# Fitting a minibinder to the helical surface of a glutaredoxin domain

The surface covered by the binder is mostly helical, with a charged stretch rich in lysine and arginine beside a hydrophobic patch of phenylalanine, leucine and valine. It belongs to a glutaredoxin domain-containing protein from Mortierellaceae, and the binder is a helical chain of 63 residues. All structures and outcomes here come from computation, so real binding may differ.

Target sequence: MGESIKALVERLIRKTVFTFLVNDRPLCENKVMFFGKSYCPHCKNAKSVLAAKGVQYKAYEIDLEAKGAEVQDYLQQKTGLRTVPNIFINTHHLGGNSDLIVAKESGKLDKMLGTKSEL

Starting binder: PSLEDIKKMIENMSIAEMEEQFDDIMAMVVALAEQQGSKKAQQAMLDEWTEHLAKVVRAKKAQ

The binder uses its second and third helices. Its F22, L53 and V57 gather around target F18, its D23 and D47 pair with positive target side chains, and its K61 reaches the backbone of target L21, V22 and N23. Each variant is compared with the parent, the best design so far. Substitutions are always in the binder.

## 1. K39→R + L46→M

K39→R + L46→M is predicted to weaken binding. In the third helix, arginine keeps the lysine's hydrogen bond to the backbone of target Q77 and also engages K78. Methionine extends the leucine's packing from target E10 to R14. However, binder D47 loses its salt bridge to that arginine, which may outweigh the additions. The starting design remains the parent.

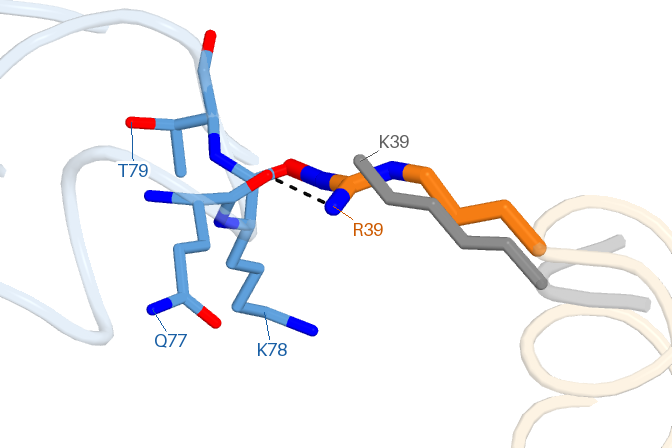
K39→R near target Q77 and K78, with the old side chain gray, the new one orange and target residues blue. Throughout, dashed lines are the polar contacts of just the one model drawn; the text follows the consensus of the predictions, so the two can differ.

## 2. E19→Y + R58→F

With E19→Y + R58→F, the modelled interaction gets weaker. Tyrosine, in the second helix, adds target V22 to the glutamate's contact with F18. Phenylalanine, in the third, finds no stable partner, whereas arginine lay against target L21. A hydrophobic ring probably helps only where it can reach the surface.

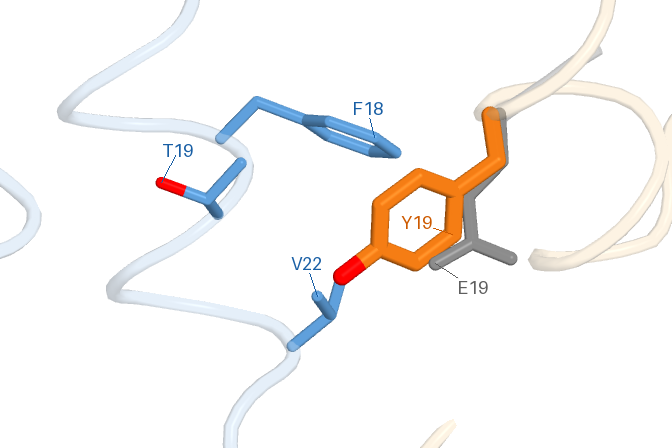
E19→Y beside target F18, T19 and V22.

## 3. V30→A + A54→L

The predicted effect of V30→A + A54→L is negative. Binder V30 covers target K6, A7 and E10 from the second helix, while the smaller alanine reaches only A7. Leucine turns a marginal contact at 54 into packing against target V17 and L21, but binder D47 loses its bridge to target R14. The losses appear to exceed the gain.

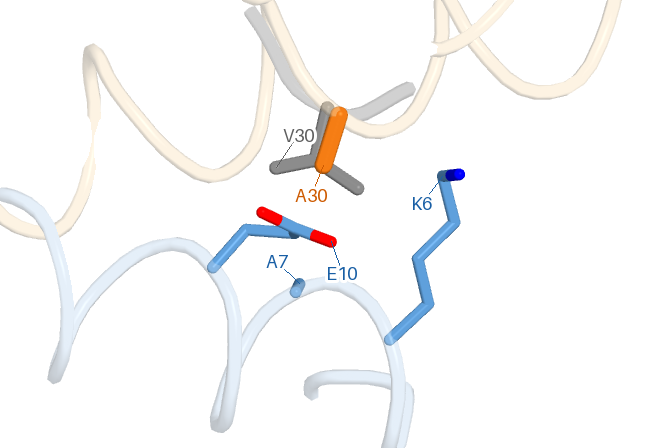
V30→A facing target K6, A7 and E10.

## 4. R58→D + K61→R

R58→D + K61→R weakens predicted binding, and the placement of the binder is uncertain. In the parent, R58 rests on target L21, while K61 hydrogen-bonds to the nearby backbone and pairs with target D24. Disturbing this end of the third helix may be costly, but there are no reliable new contacts to examine.

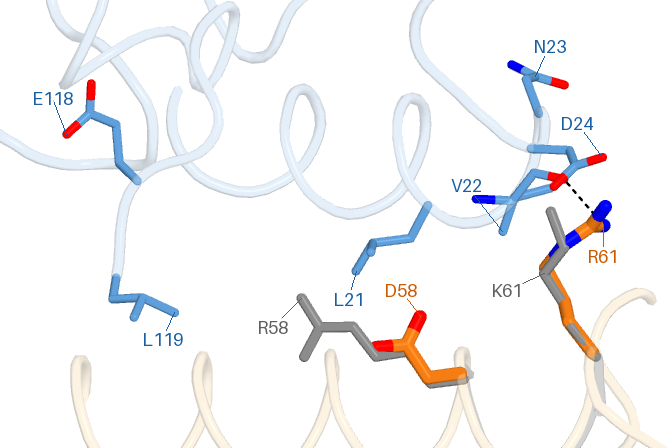
R58→D and K61→R near target L21, V22, N23 and D24.

## 5. F22→D + L53→R

The modelled interaction gets much weaker with F22→D + L53→R, and no dependable arrangement emerges. Both original side chains pack against target F18, and binder F22 also lies along target R11 and K15. Charged groups are costly to bury, so the pair plausibly disrupts the hydrophobic center of the interface.

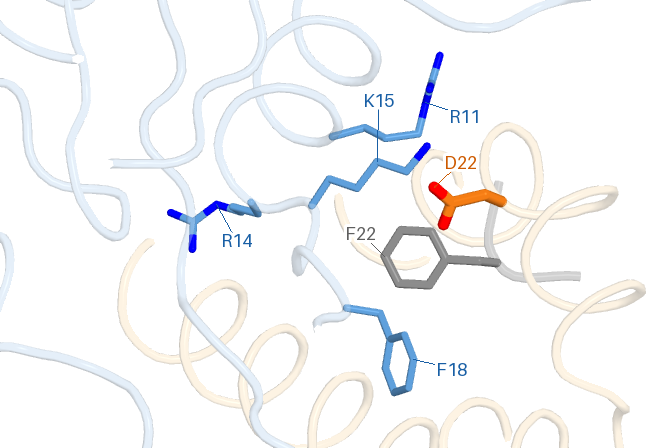
F22→D among target R11, R14, K15 and F18.

## 6. E19→R + R58→H

E19→R + R58→H leaves predicted binding about the same. Position 19 still touches target F18, and position 58 still touches target L21. Tolerance of a charge reversal suggests that 19 contributes mainly through its carbon chain. The parent is kept.

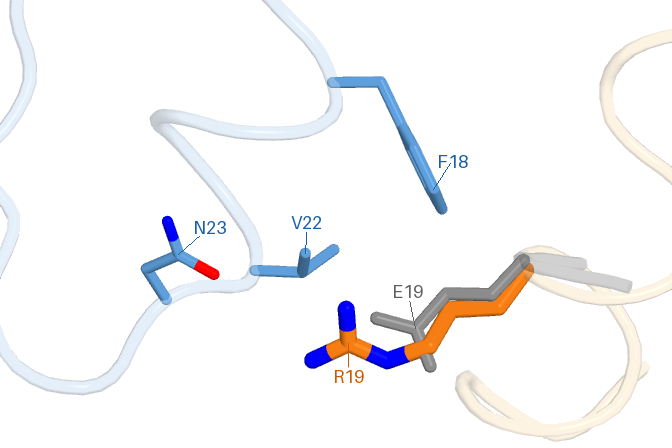
E19→R near target F18, V22 and N23.

## 7. Q42→E

Q42→E is predicted to strengthen binding. In the third helix, glutamine's hydrogen bond to target K6 becomes a salt bridge with added packing. Binder E34 now pairs with the same lysine, and binder Q43 gains hydrogen bonds to target E10 and R14. Glutamate keeps nearly the same shape while supplying a complementary charge, which likely explains the gain. This variant becomes the parent.

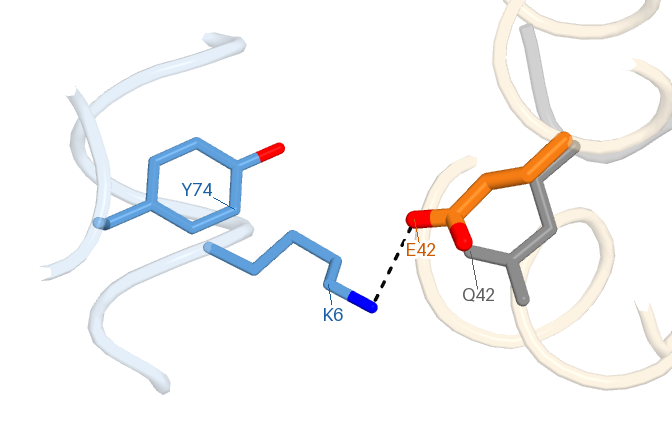
Q42→E with target K6 and Y74.

## 8. E19→R + V57→H

For E19→R + V57→H, the predicted effect is strongly negative. Position 19 stays on target F18. At 57, valine packs against target F18 and L21, whereas histidine leaves F18 for V22 and hydrogen-bonds to the L21 backbone. Binder R58 loses its packing, and binder K61 its bond to the target V22 backbone. Since E19→R was tolerated in variant 6, the bulkier, polar histidine is the likelier cause, though it is not tested alone.

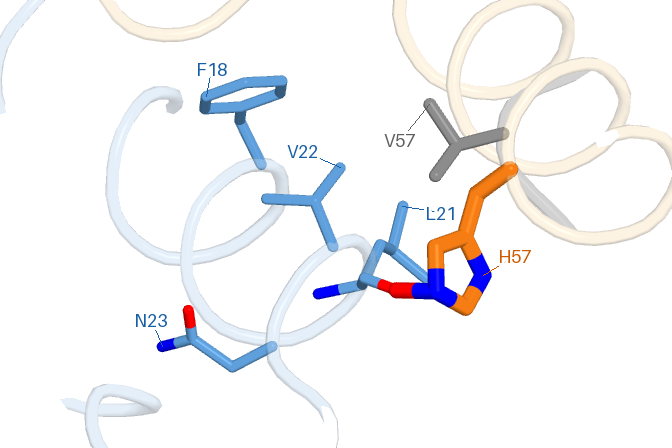
V57→H beside target F18, L21, V22 and N23.

## 9. V30→E + K61→R

V30→E + K61→R greatly weakens the modelled interaction and leaves the binder's position in doubt. The parent's V30 sits against target K6 and A7, and its K61 bonds to the backbone of target L21 and V22. Either a charge in the snug valine site or arginine's broader tip could be responsible.

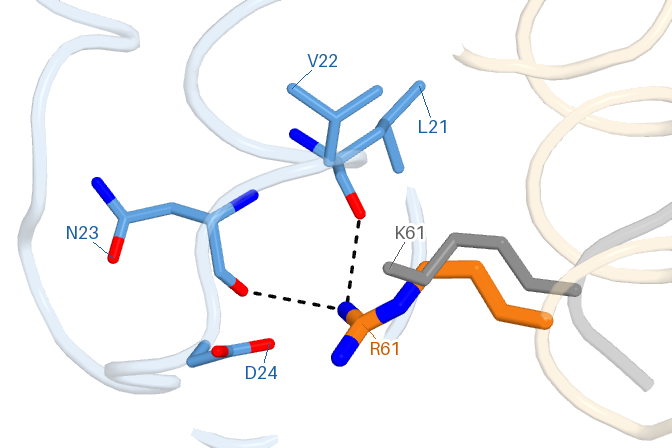
K61→R near target L21, V22, N23 and D24.

## 10. V30→A

On its own, V30→A is predicted to weaken binding sharply. Alanine keeps the contact with target A7 but loses K6, and binder Q43 loses its hydrogen bonds to target E10 and R14. This isolates the value of the valine, whose branches probably fill space beside the lysine and steady the surrounding polar contacts.

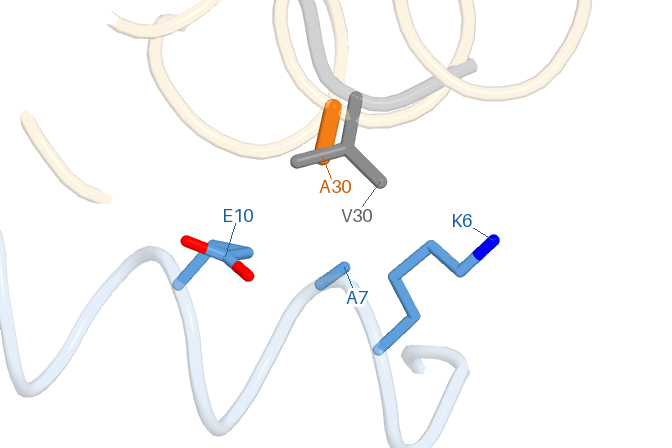
V30→A against target K6, A7 and E10.

## 11. K39→D

K39→D makes little predicted difference. Lysine's hydrogen bond to the backbone of target Q77 disappears, and aspartate only grazes that residue. The bond therefore seems dispensable in this parent, which stays in place.

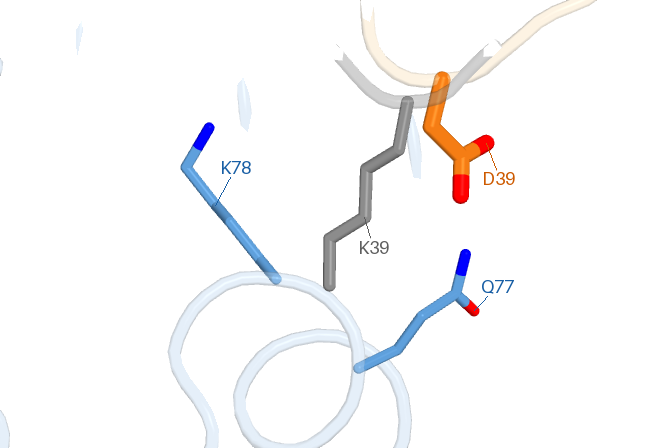
K39→D near target Q77 and K78.

## 12. E42→Q + K61→E

With E42→Q + K61→E, predicted binding falls steeply. Glutamine hardly reaches target K6, and the salt bridges to it from binder 42 and 34 both vanish. Glutamate cannot donate lysine's hydrogen bonds to the backbone of target L21 and V22, and it makes only faint contact there. The first substitution undoes a known gain, so the cost of the second is unclear.

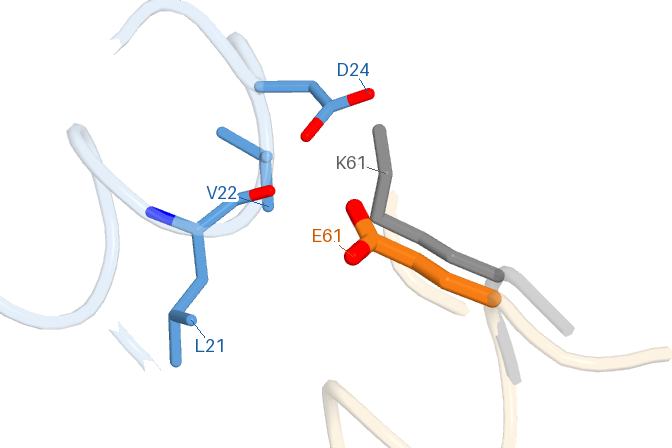
K61→E near target L21, V22 and D24.

## 13. E34→D

The predicted effect of E34→D is neutral. Although shorter, aspartate retains both the packing and the salt bridge with target K6. Charge seems to matter more than length at this second-helix position. E34 stays.

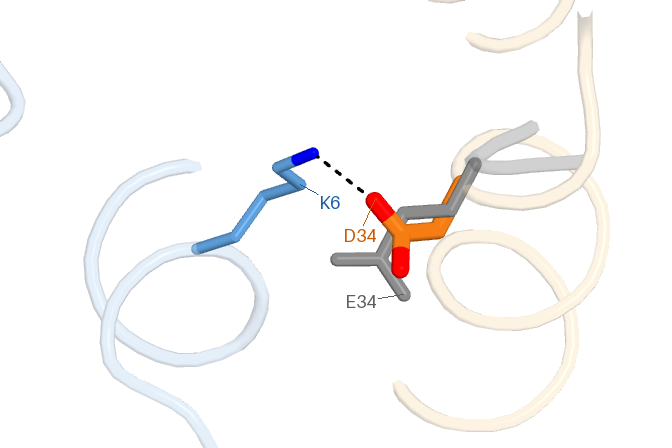
E34→D beside target K6.

## 14. E19→D + M26→Q

The modelled interaction holds roughly steady with E19→D + M26→Q. Aspartate still touches target F18, and glutamine lies along target R11 and R14 as methionine did, perhaps because their lengths are similar. Binder Q43 loses its bonds to target E10 and R14 without evident cost, so these alone are unlikely to explain variant 10. Neither substitution is kept.

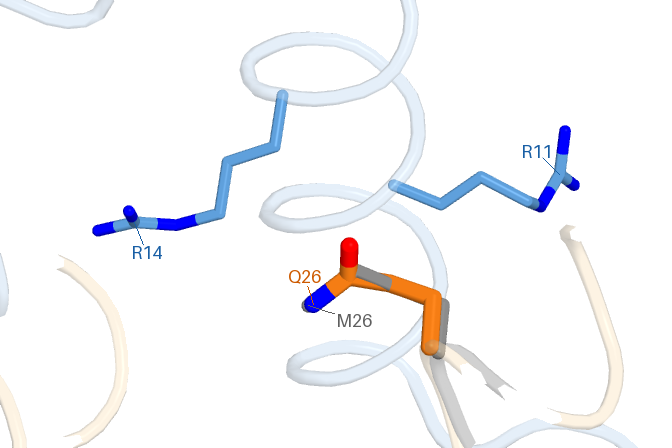
M26→Q alongside target R11 and R14.

## 15. I6→P + D23→E

I6→P + D23→E strengthens predicted binding. Binder position 6, in the first helix, has no lasting target contact before or after. In the second helix, glutamate keeps the aspartate's packing on target R11, gives up its salt bridges to R11 and K15, and touches the like-charged target E3. Binder F22 and M26 gain packing on target R14 and E10, respectively. These mixed changes do not readily explain the improvement. Both substitutions enter the parent.

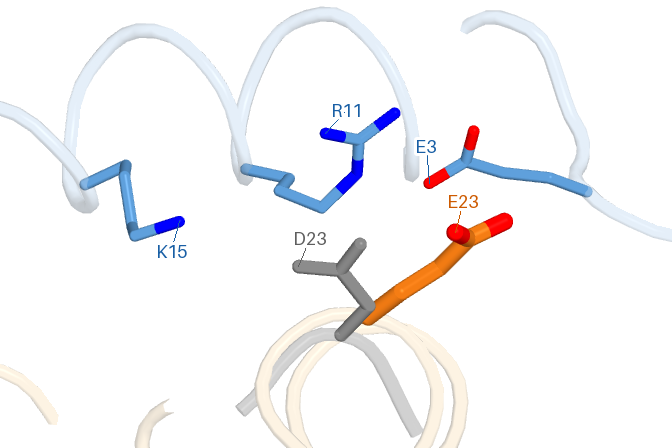
D23→E among target E3, R11 and K15.

## 16. K39→Q + Q43→E

The predicted effect of K39→Q + Q43→E is positive. In this parent K39 only brushes target Q77, while glutamine hydrogen-bonds to the backbone of target K78. At 43, a hydrogen bond to K78 becomes a salt bridge, despite the nearby negative charge of target E10. Binder L46 also gains contact with target R14, and binder T50 with target V17. Removing a positive charge and adding a negative one plausibly suits the target's lysine. The pair is carried forward.

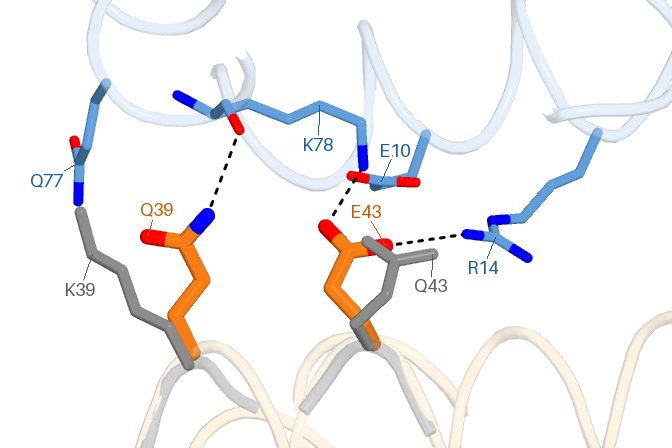
K39→Q and Q43→E near target E10, R14, Q77 and K78.

## 17. E19→D + F22→Y

E19→D + F22→Y barely changes the modelled interaction. Aspartate stays on target F18 and adds a salt bridge to K15. Tyrosine preserves the ring's packing on target R11, K15 and F18, and adds a hydrogen bond to the K15 backbone. The new polar contacts may merely repay the cost of shedding water, and the parent stands.

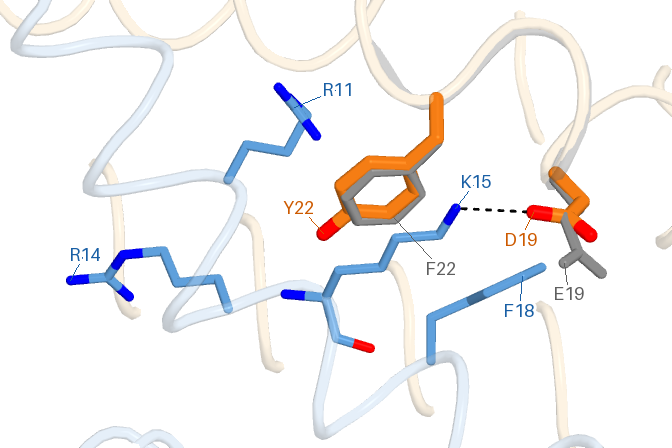
E19→D and F22→Y near target R11, R14, K15 and F18.

## 18. D47→W + K61→I

D47→W + K61→I is predicted to weaken binding greatly. Tryptophan trades the salt bridge with target R14 for packing on target H92. Isoleucine still touches target V22 but cannot make lysine's hydrogen bonds to the backbone. Hydrophobic bulk appears to be a poor replacement for these polar contacts, though their separate shares are unknown.

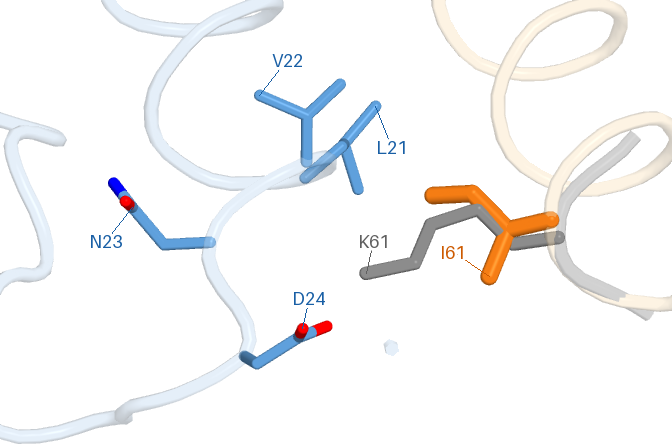
K61→I near target L21, V22, N23 and D24.

## 19. E23→D + Q39→E

The modelled interaction gets weaker with E23→D + Q39→E. Aspartate leaves target E3 and restores the salt bridges to target R11 and K15. Glutamate loses glutamine's hydrogen bond to the target K78 backbone and finds no lasting replacement, while binder M26 comes off target E10. Either substitution could be responsible, but regaining salt bridges evidently does not guarantee improvement.

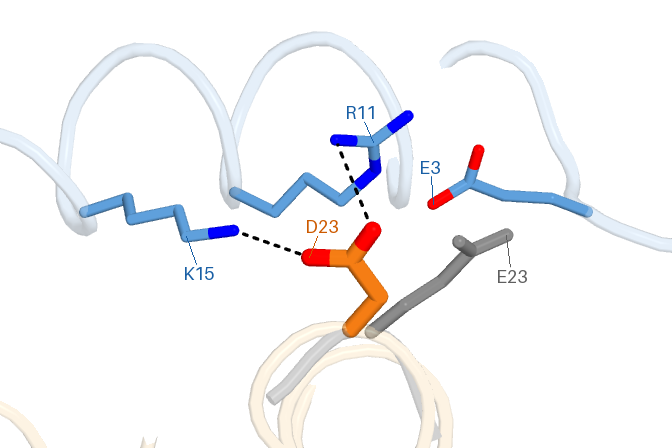
E23→D among target E3, R11 and K15.

## What this target wants from a binder

The best design is variant 16, which carries I6→P + D23→E + K39→Q + Q42→E + Q43→E and is predicted to bind far more strongly than the start, with a confidently modelled interface.

Final binder: PSLEDPKKMIENMSIAEMEEQFEDIMAMVVALAEQQGSQKAEEAMLDEWTEHLAKVVRAKKAQ

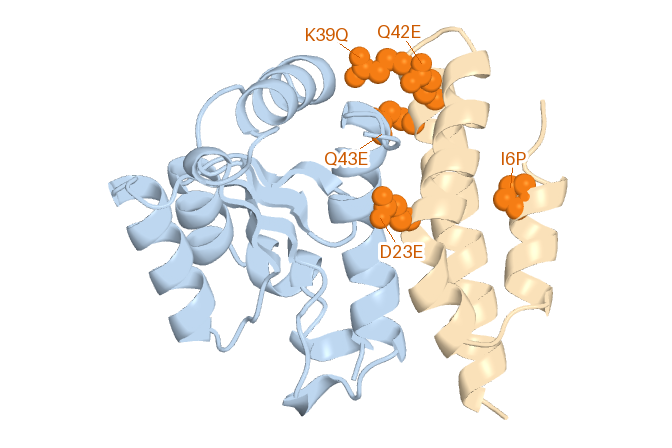
The final complex, with the target pale blue, the binder pale orange and side chains that differ from the start as orange spheres.

The predictions favor hydrophobic cover for target F18 and L21: an aromatic ring at binder 22, with aliphatic side chains at 53 and 57. They also favor valine at binder 30, against target K6 and A7.

Around this packing, they favor acidic side chains facing the target's positive ones: binder 34 and 42 for K6, 43 for K78, and 47 for R14. Among these, only the glutamate at 42 shows a gain in isolation. Binder Q39 and K61 supply hydrogen bonds to the target backbone, and every variant replacing K61 fares worse, although always alongside another substitution. Binder P6 and E23 are supported only as a pair, while position 19 is fairly permissive.

The predictions argue against shrinking binder V30, placing charged or bulky polar groups around target F18, and exchanging the polar contacts of binder D47 and K61 for hydrophobic bulk.